Side-chain edits in a minibinder against the universal stress protein UspA

The binder covered a largely nonpolar surface of UspA from Clostridia, formed by the target's C-terminal strand, neighbouring strands and one face of a helix. All structures here were predicted, and every binding outcome was computed from them rather than measured.

Target sequence: MKILLAVDGSENSLRAAEQALKLARLNQEVQVTALYVGPSCYDLFPEPGVCAWIQQKELDKEIETRAAAALDKVKEIFQPAGVPLQTAVERGDSGKAICRLAEEKGFDLVIMGSRGHGDLANVFLGSVSHKVLHTCRLPVMIVK

Starting design, 89 residues: HPKPKQYVFDFVQYKPNGEPDIFARLHSTDLEKALDLGRLLVGLLEQNDPAIAAFLYEVEDDEKGIYYPLIYIDADGNLFLFPPSARRQ

Computed backbone of the complex, before any changes:
């Protein structure tokens, strides 16, 4: 079973990482890829030609820094357990990128956090998780 | 275009005082995938925590919070159907 774990470094996303770890510890056939999605150059600078290689390199560096900050926290969760973790970085609209990667790479499950407020019957959804639920064709696990 | 039917599994951990805590929700538009994956995930999660159970619902109106209960999965992985009076299909 291939799990795509979408993270942004928030506490909600790290709780989702802990659930993914629990699943992977219990069954070696469970494979986890942690994904960070950064903004595309065109999302920030839509003007033609502005996304030249110089600005693209600066954007790449910023996204690498943000991705490392979020993904290193997930690695810190997985490393003590000795469970293998793959990582990926994508760009663009987070909901579309999550669902596209999950479908193209043959994932079985998306796991991600939400901004729940603790009601027993309710899960408060952030904008990305709401979009993933409306866009993805494969199962999505939302962790409080 | 009509919206595809949605199914949710609530994963519940019972606290020592007996209160349920929904710690995760699985969403799917495919009932068979929801069942297969929900049973697998409950089974994996329950290996070290007998206080975990899962509840499958069909979503009628997510904005109003209207869900019809379909299935309960206990800590041993046994599947139970809710009675027809509790389900509106």
């Amino acid at each position: 079973m291939k799990i795509l774990l979408a993270v942004d470094g928030s506490e909600n996303s790290l709780r989702a990482a802990e659930q993914a770890l629990k699943l992977a510890r219990l069954n070696q056939e469970v494979q986890v890829t942690a994904l960070y999605v950064g903004p595309s150059c065109y999302d920030l600078f839509p003007e033609p030609g502005v996304c030249a290689w110089i600005q693209q390199k600066e954007l790449d560096k910023e996204i690498e820094t943000r991705a490392a900050a979020a993904l290193d926290k997930v690695k810190e969760i997985f490393q003590p357990a000795g469970v293998p973790l793959q990582t990926a970085v994508e760009r663009g609209d987070s909901g579309k990128a999550i669902c596209r990667l999950a479908e193209e790479k043959g994932f079985d499950l998306v796991i991600m956090g939400s901004r729940g407020h603790g009601d027993l019957a309710n899960v408060f959804l952030g904008s990305v998780s709401h979009k993933v639920l409306h866009t993805c064709r494969l199962p999505v696990m939302i962790v409080k | 275009h009509p919206k595809p039917k949605q199914y949710v599994f609530d994963f519940v951990q019972y606290k020592p005082n007996g209160e349920p805590d929904i710690f995760a929700r699985l969403h799917s538009t495919d009932l068979e995938k929801a069942l297969d994956l929900g049973r697998l995930l409950v089974g994996l999660l329950e290996q070290n925590d007998p206080a975990i159970a899962a509840f499958l619902y069909e979503v009628e109106d997510d904005e109003k919070g209207i869900y019809y209960p379909l299935i309960y999965i206990d800590a041993d992985g046994n599947l139970f159907l809710f009675p027809p009076s509790a389900r509106r299909q």

In the starting model, the binder's second strand formed backbone hydrogen bonds with target V140, I142 and K144, while its first helix lay across target L23, L26 and P139. Each step edited the best design so far, called the parent. Residues belong to the binder unless marked as the target's.

The first step made H27->Q in the second strand, where the histidine lay against target L133 and shared a backbone hydrogen bond with target V140. The edit seemed to diminish predicted affinity, and the starting design remained the parent. The variant could not be placed reliably, so flexible, polar glutamine may have supported this end of the strand less well.

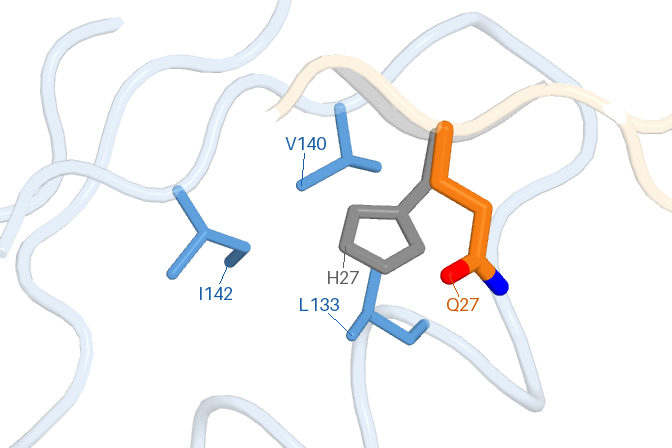
H27->Q beside target L133, V140 and I142, with the old side chain in gray, the new one in orange and target residues in blue. Here and below, any dashes link polar atoms that lie close in one sampled model; the text counts only contacts that most of the models share.

Next came I22->V + L44->I. I22 had touched target L120 and hydrogen-bonded through its backbone to target K144, while L44 met target L23, L26 and N27. The pair strengthened predicted binding and was carried forward. I44 kept the same partners and L45 gained target K22, although V22 only grazed target K144 and R25 lost a hydrogen bond to target A121. A better seated helix was a plausible cause, but this step did not separate the edits.

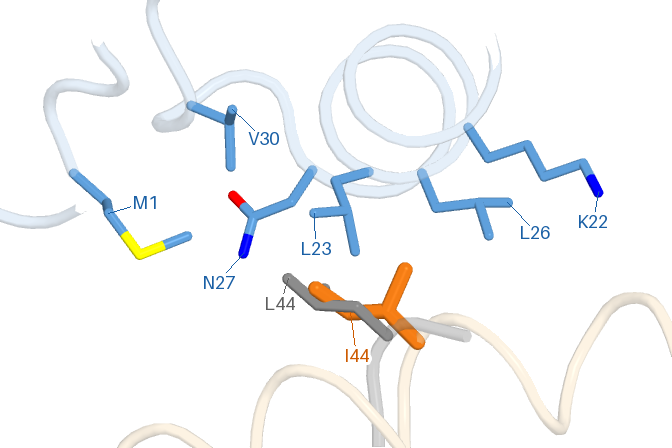
L44->I among target K22, L23, L26 and N27.

F11->I + S28->Y replaced a first-strand ring resting on target M141 and a serine that had touched target P139 in the starting model. Predicted association was strongly disfavored relative to the parent. No dependable binding geometry emerged; lost cover over the methionine, crowding by tyrosine, or both could have been responsible.

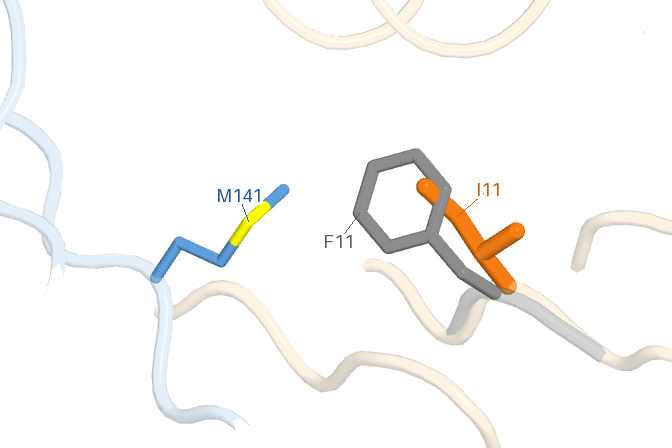
F11->I near target M141, with the variant superimposed on the parent's pose.

F23->Y added a hydroxyl to a second-strand residue whose ring met target Q19 and whose backbone paired with target K144. The prediction read as a probable loss in affinity. The backbone bond survived, but the ring left target Q19 and L45 left target K22. The site may have accommodated the added polar group poorly.

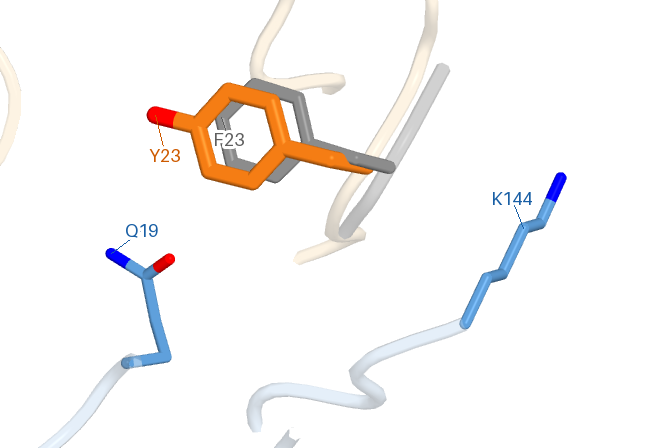
F23->Y beside target Q19 and K144.

In the first helix, N48->E changed an asparagine that leaned on target L26. The edit seemed to enhance predicted affinity and became part of the parent. Glutamate retained that contact and added a salt bridge with target R25. Pairing opposite charges at the rim of the nonpolar patch was the likely benefit.

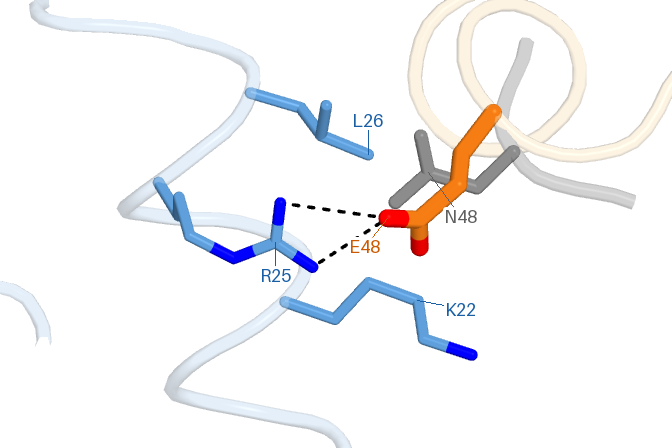
N48->E with target K22, R25 and L26.

R25->N + I44->E altered the binder's own R25, which paired through its backbone with target I142, and the isoleucine on target L23, L26 and N27. Together they weakened modelled binding. The strand bond held, but E44 lost target N27, E48 lost target L26 and A24 lost target M141, despite new contacts elsewhere. Placing a carboxylate against leucines was probably costly, although the asparagine could also have contributed.

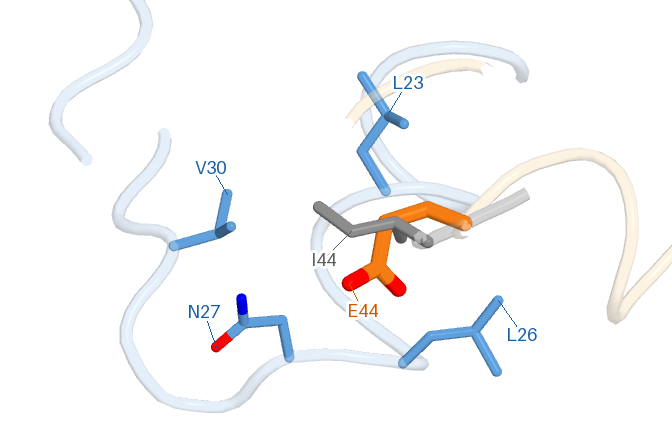
I44->E with target L23, L26, N27 and V30.

F11->H + Q47->M changed the ring on target M141 and a helix glutamine that only brushed target L26. For this variant, computed association was far less favorable than for the parent, and its position on the target was uncertain. Both variants lacking F11 had fared badly, suggesting a need for a large nonpolar ring, but each carried a second edit.

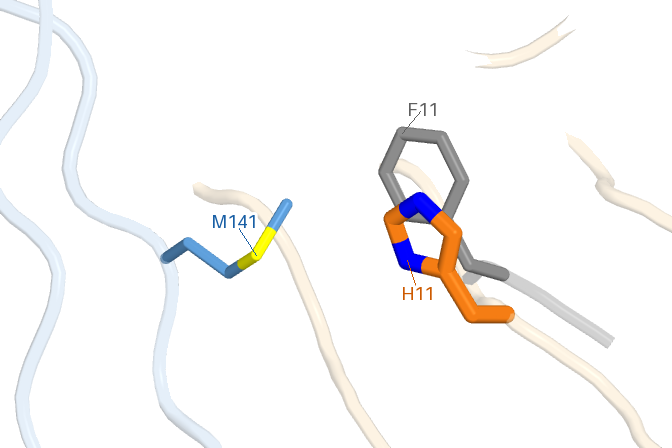
F11->H next to target M141.

F23->D put a short acidic side chain in place of the ring against target Q19. The model pointed to a large loss in affinity. The backbone bond to target K144 persisted, but the target Q19 contact disappeared and F11 came away from target M141. New contacts from H27 and Q47 apparently could not make up for the missing ring surface.

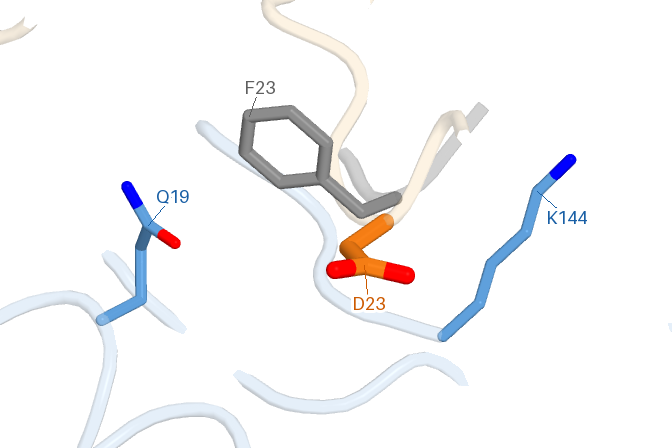
F23->D beside target Q19 and K144.

H27->R + Y68->F combined an edit at the histidine on target L133 with one in the fourth strand, which had no consistent target contact at that position. The pair seemed to diminish predicted affinity sharply. No reliable complex was obtained. Its place in the interface made the arginine the likelier cause, though this step alone could not show that.

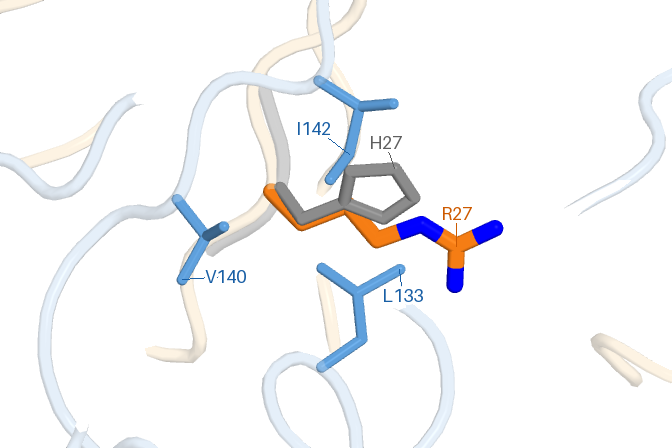
H27->R with target L133, V140 and I142.

F9->V shortened a first-strand residue that made no lasting contact with the target. The edit greatly strengthened predicted binding and was retained in the parent. Valine made no lasting contact either, so the contacts did not explain the gain. An effect on the binder's internal packing was one possibility.

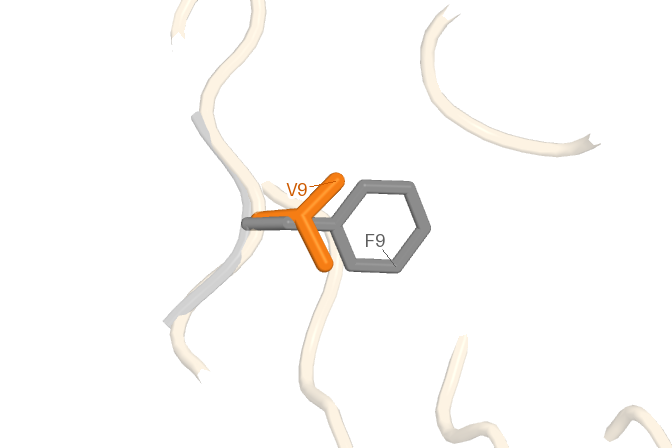
F9->V, with no target residue near enough to be drawn.

L26->M changed a second-strand leucine seated on target P139 and M141. Predicted association was on par with the parent, which was kept. Methionine held both contacts and reached target L109, while L41 gained target M1. Another nonpolar side chain of similar size apparently served equally well, and the extra contacts brought no clear advantage.

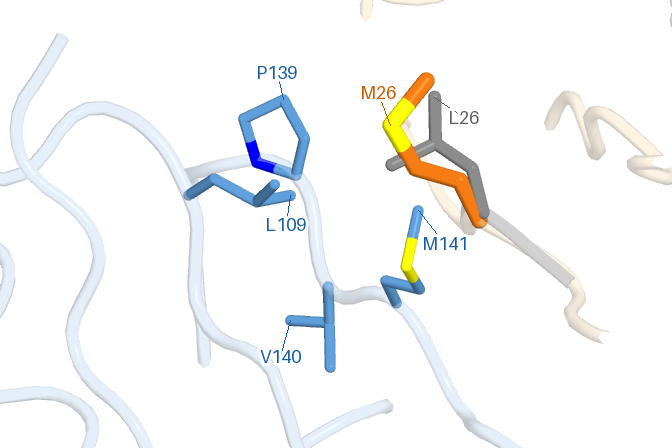
L26->M among target L109, P139, V140 and M141.

L26->K introduced a charge at the same leucine over target P139 and M141. The computed result suggested a severe loss in affinity. The binder no longer adopted a well-defined pose. Since the similarly long methionine was tolerated, the probable cost lay in removing lysine's charged tip from water at a nonpolar site.

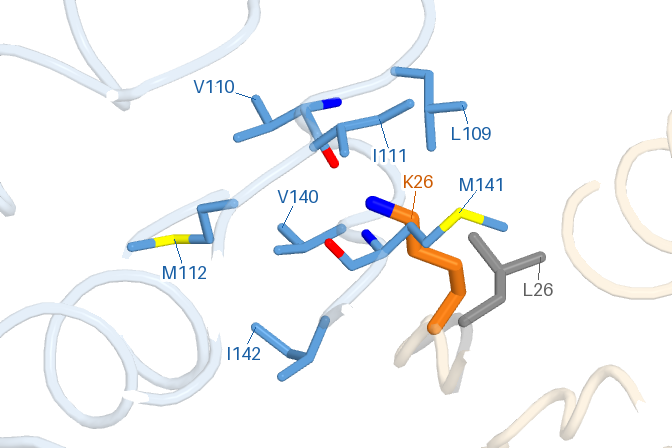
L26->K superimposed on the parent's pose, near target L109, V140, M141 and I142.

L40->R replaced a helix leucine that rested on target M1. The edit seemed to leave predicted affinity intact and was not adopted. Arginine scarcely reached that methionine, but L37 and L41 both came into contact with it. This position was probably exposed enough for a charge to stay in water while its neighbours supplied the packing.

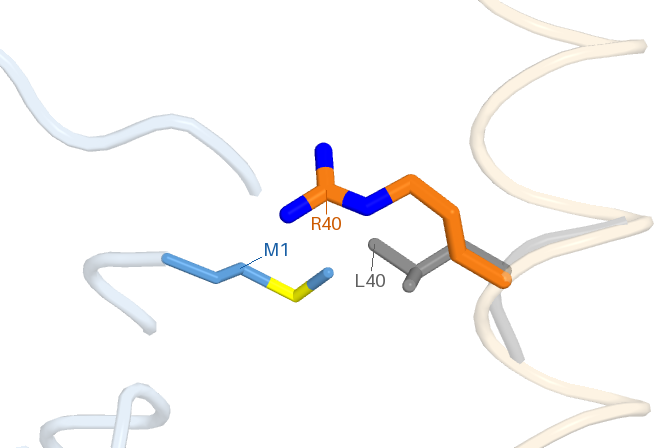
L40->R next to target M1.

R25->F placed a ring where arginine had offered only a backbone hydrogen bond to target I142. It left modelled binding essentially unchanged, and the parent stood. Phenylalanine preserved the bond and lay against target L133 and I142, while S28 touched target P139. Backbone pairing appeared to matter more here than added side-chain contact.

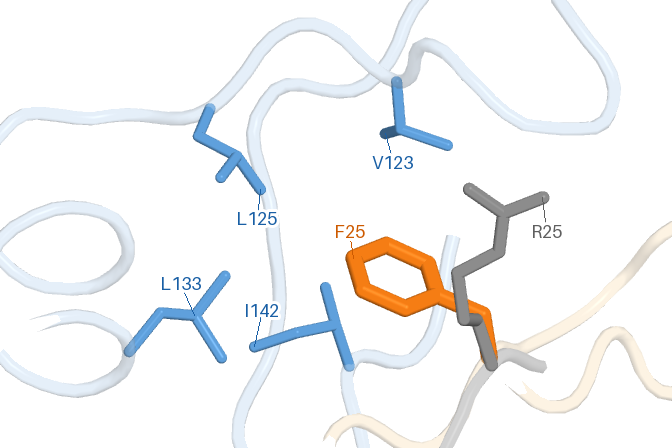
R25->F among target V123, L125, L133 and I142.

R25->W + H27->V changed the strand residues paired with target I142 and V140, the second of which also touched target L133. Predicted association was comparable to that of the parent, so neither edit was kept. Both backbone bonds remained, tryptophan met target F124 and I142, and valine maintained the target L133 contact. Compact, strand-favoring valine may have been an adequate substitute for histidine, unless tryptophan offset a loss.

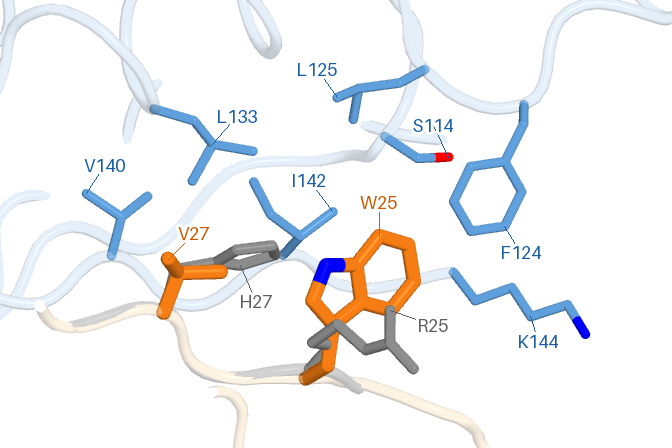
R25->W + H27->V with target F124, L133, V140 and I142.

H27->R was then made alone, at the histidine contacting target L133 and V140. The prediction indicated a probable steep fall in affinity. Arginine kept both interactions and S28 gained target P139, so the contacts offered no explanation; its length or charge may have suited the nonpolar surroundings poorly. The earlier loss with this edit therefore did not require Y68->F.

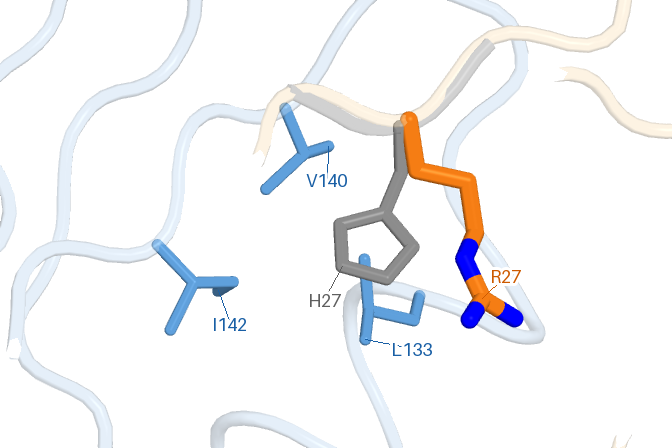
H27->R beside target L133, V140 and I142.

I44->L restored the starting residue where isoleucine met target L23, L26 and N27. It greatly weakened predicted binding. Leucine kept both target leucines but lost target N27, while Q47 settled against target L26. Because the two residues are isomers, shape was the likely difference. Leucine had reached target N27 in the starting design, so that contact was at most part of the explanation.

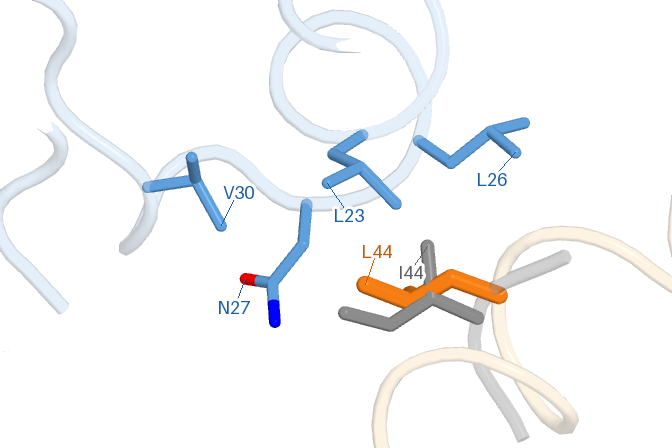
I44->L with target L23, L26, N27 and V30.

F23->N + E48->Y replaced the ring on target Q19 and the glutamate that bridged to target R25 and touched target L26. Modelled association was heavily disfavored relative to the parent. Tyrosine lay on target K22 and L26 and hydrogen-bonded to the former's backbone, but the salt bridge and the target Q19 contact vanished. I44 also lost target L26 and N27, and binder L26 lost target P139. Either edit could have loosened the interface.

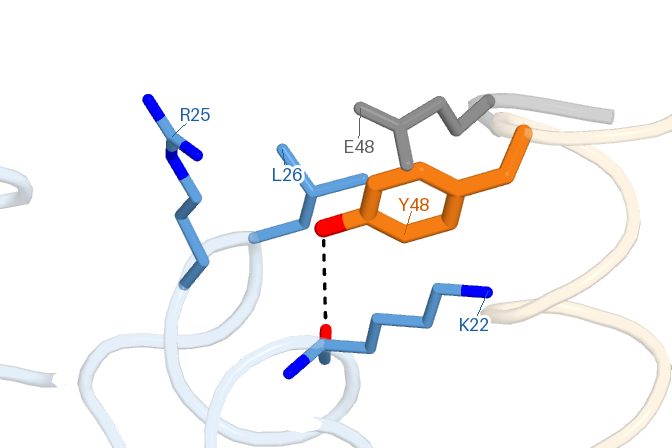
E48->Y with target K22, R25 and L26.

F23->Y was repeated on the current parent, whose phenylalanine still met target Q19 and paired with target K144. Again the edit seemed to diminish predicted affinity. This time tyrosine retained both interactions, so lost contact could not account for both results. A penalty for partly burying the hydroxyl would fit better, and would agree with the other polar replacements here.

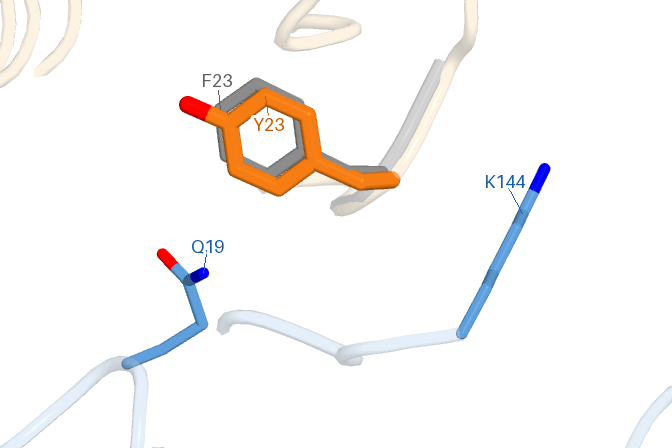
F23->Y near target Q19 and K144.

The best design overall carried F9->V + I22->V + L44->I + N48->E. It ranked far above the starting design in predicted binding, and its interface was modelled with confidence.

Final sequence: HPKPKQYVVDFVQYKPNGEPDVFARLHSTDLEKALDLGRLLVGILEQEDPAIAAFLYEVEDDEKGIYYPLIYIDADGNLFLFPPSARRQ

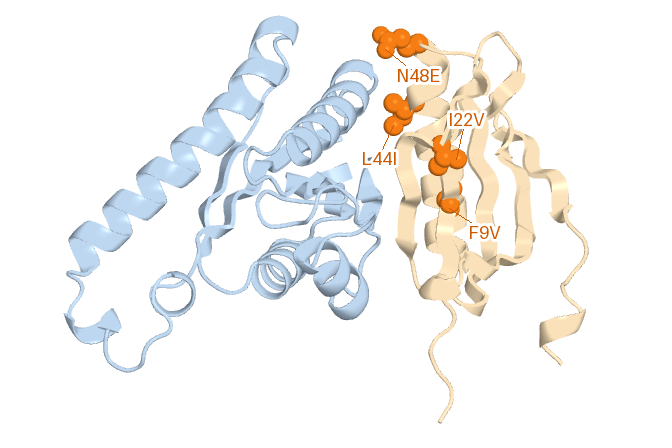
The final complex, with the target in pale blue, the binder in pale orange and side chains that differ from the start as orange spheres.

Against this target, the predictions favored a binder strand paired through positions 23, 25 and 27 with target K144, I142 and V140. Position 23 did best with phenylalanine, and position 26 with leucine or methionine over target P139 and M141. Histidine suited position 27, where valine was tolerated alongside W25, and position 25 accepted aromatic rings without benefit. F11 on target M141 appeared worth keeping, on the evidence of paired edits only. Away from the interface, valine was strongly preferred to phenylalanine at position 9.

On the helix, the predictions favored isoleucine at position 44 against target L23, L26 and N27, and glutamate at position 48 opposite target R25, while position 40 tolerated arginine. They argued against tyrosine or aspartate at 23, lysine at 26, glutamine or arginine at 27, and leucine at 44, and less directly against asparagine at 23 and glutamate at 44. Overall, they favored closely fitting nonpolar side chains in the centre of the interface, with charge kept to the rim.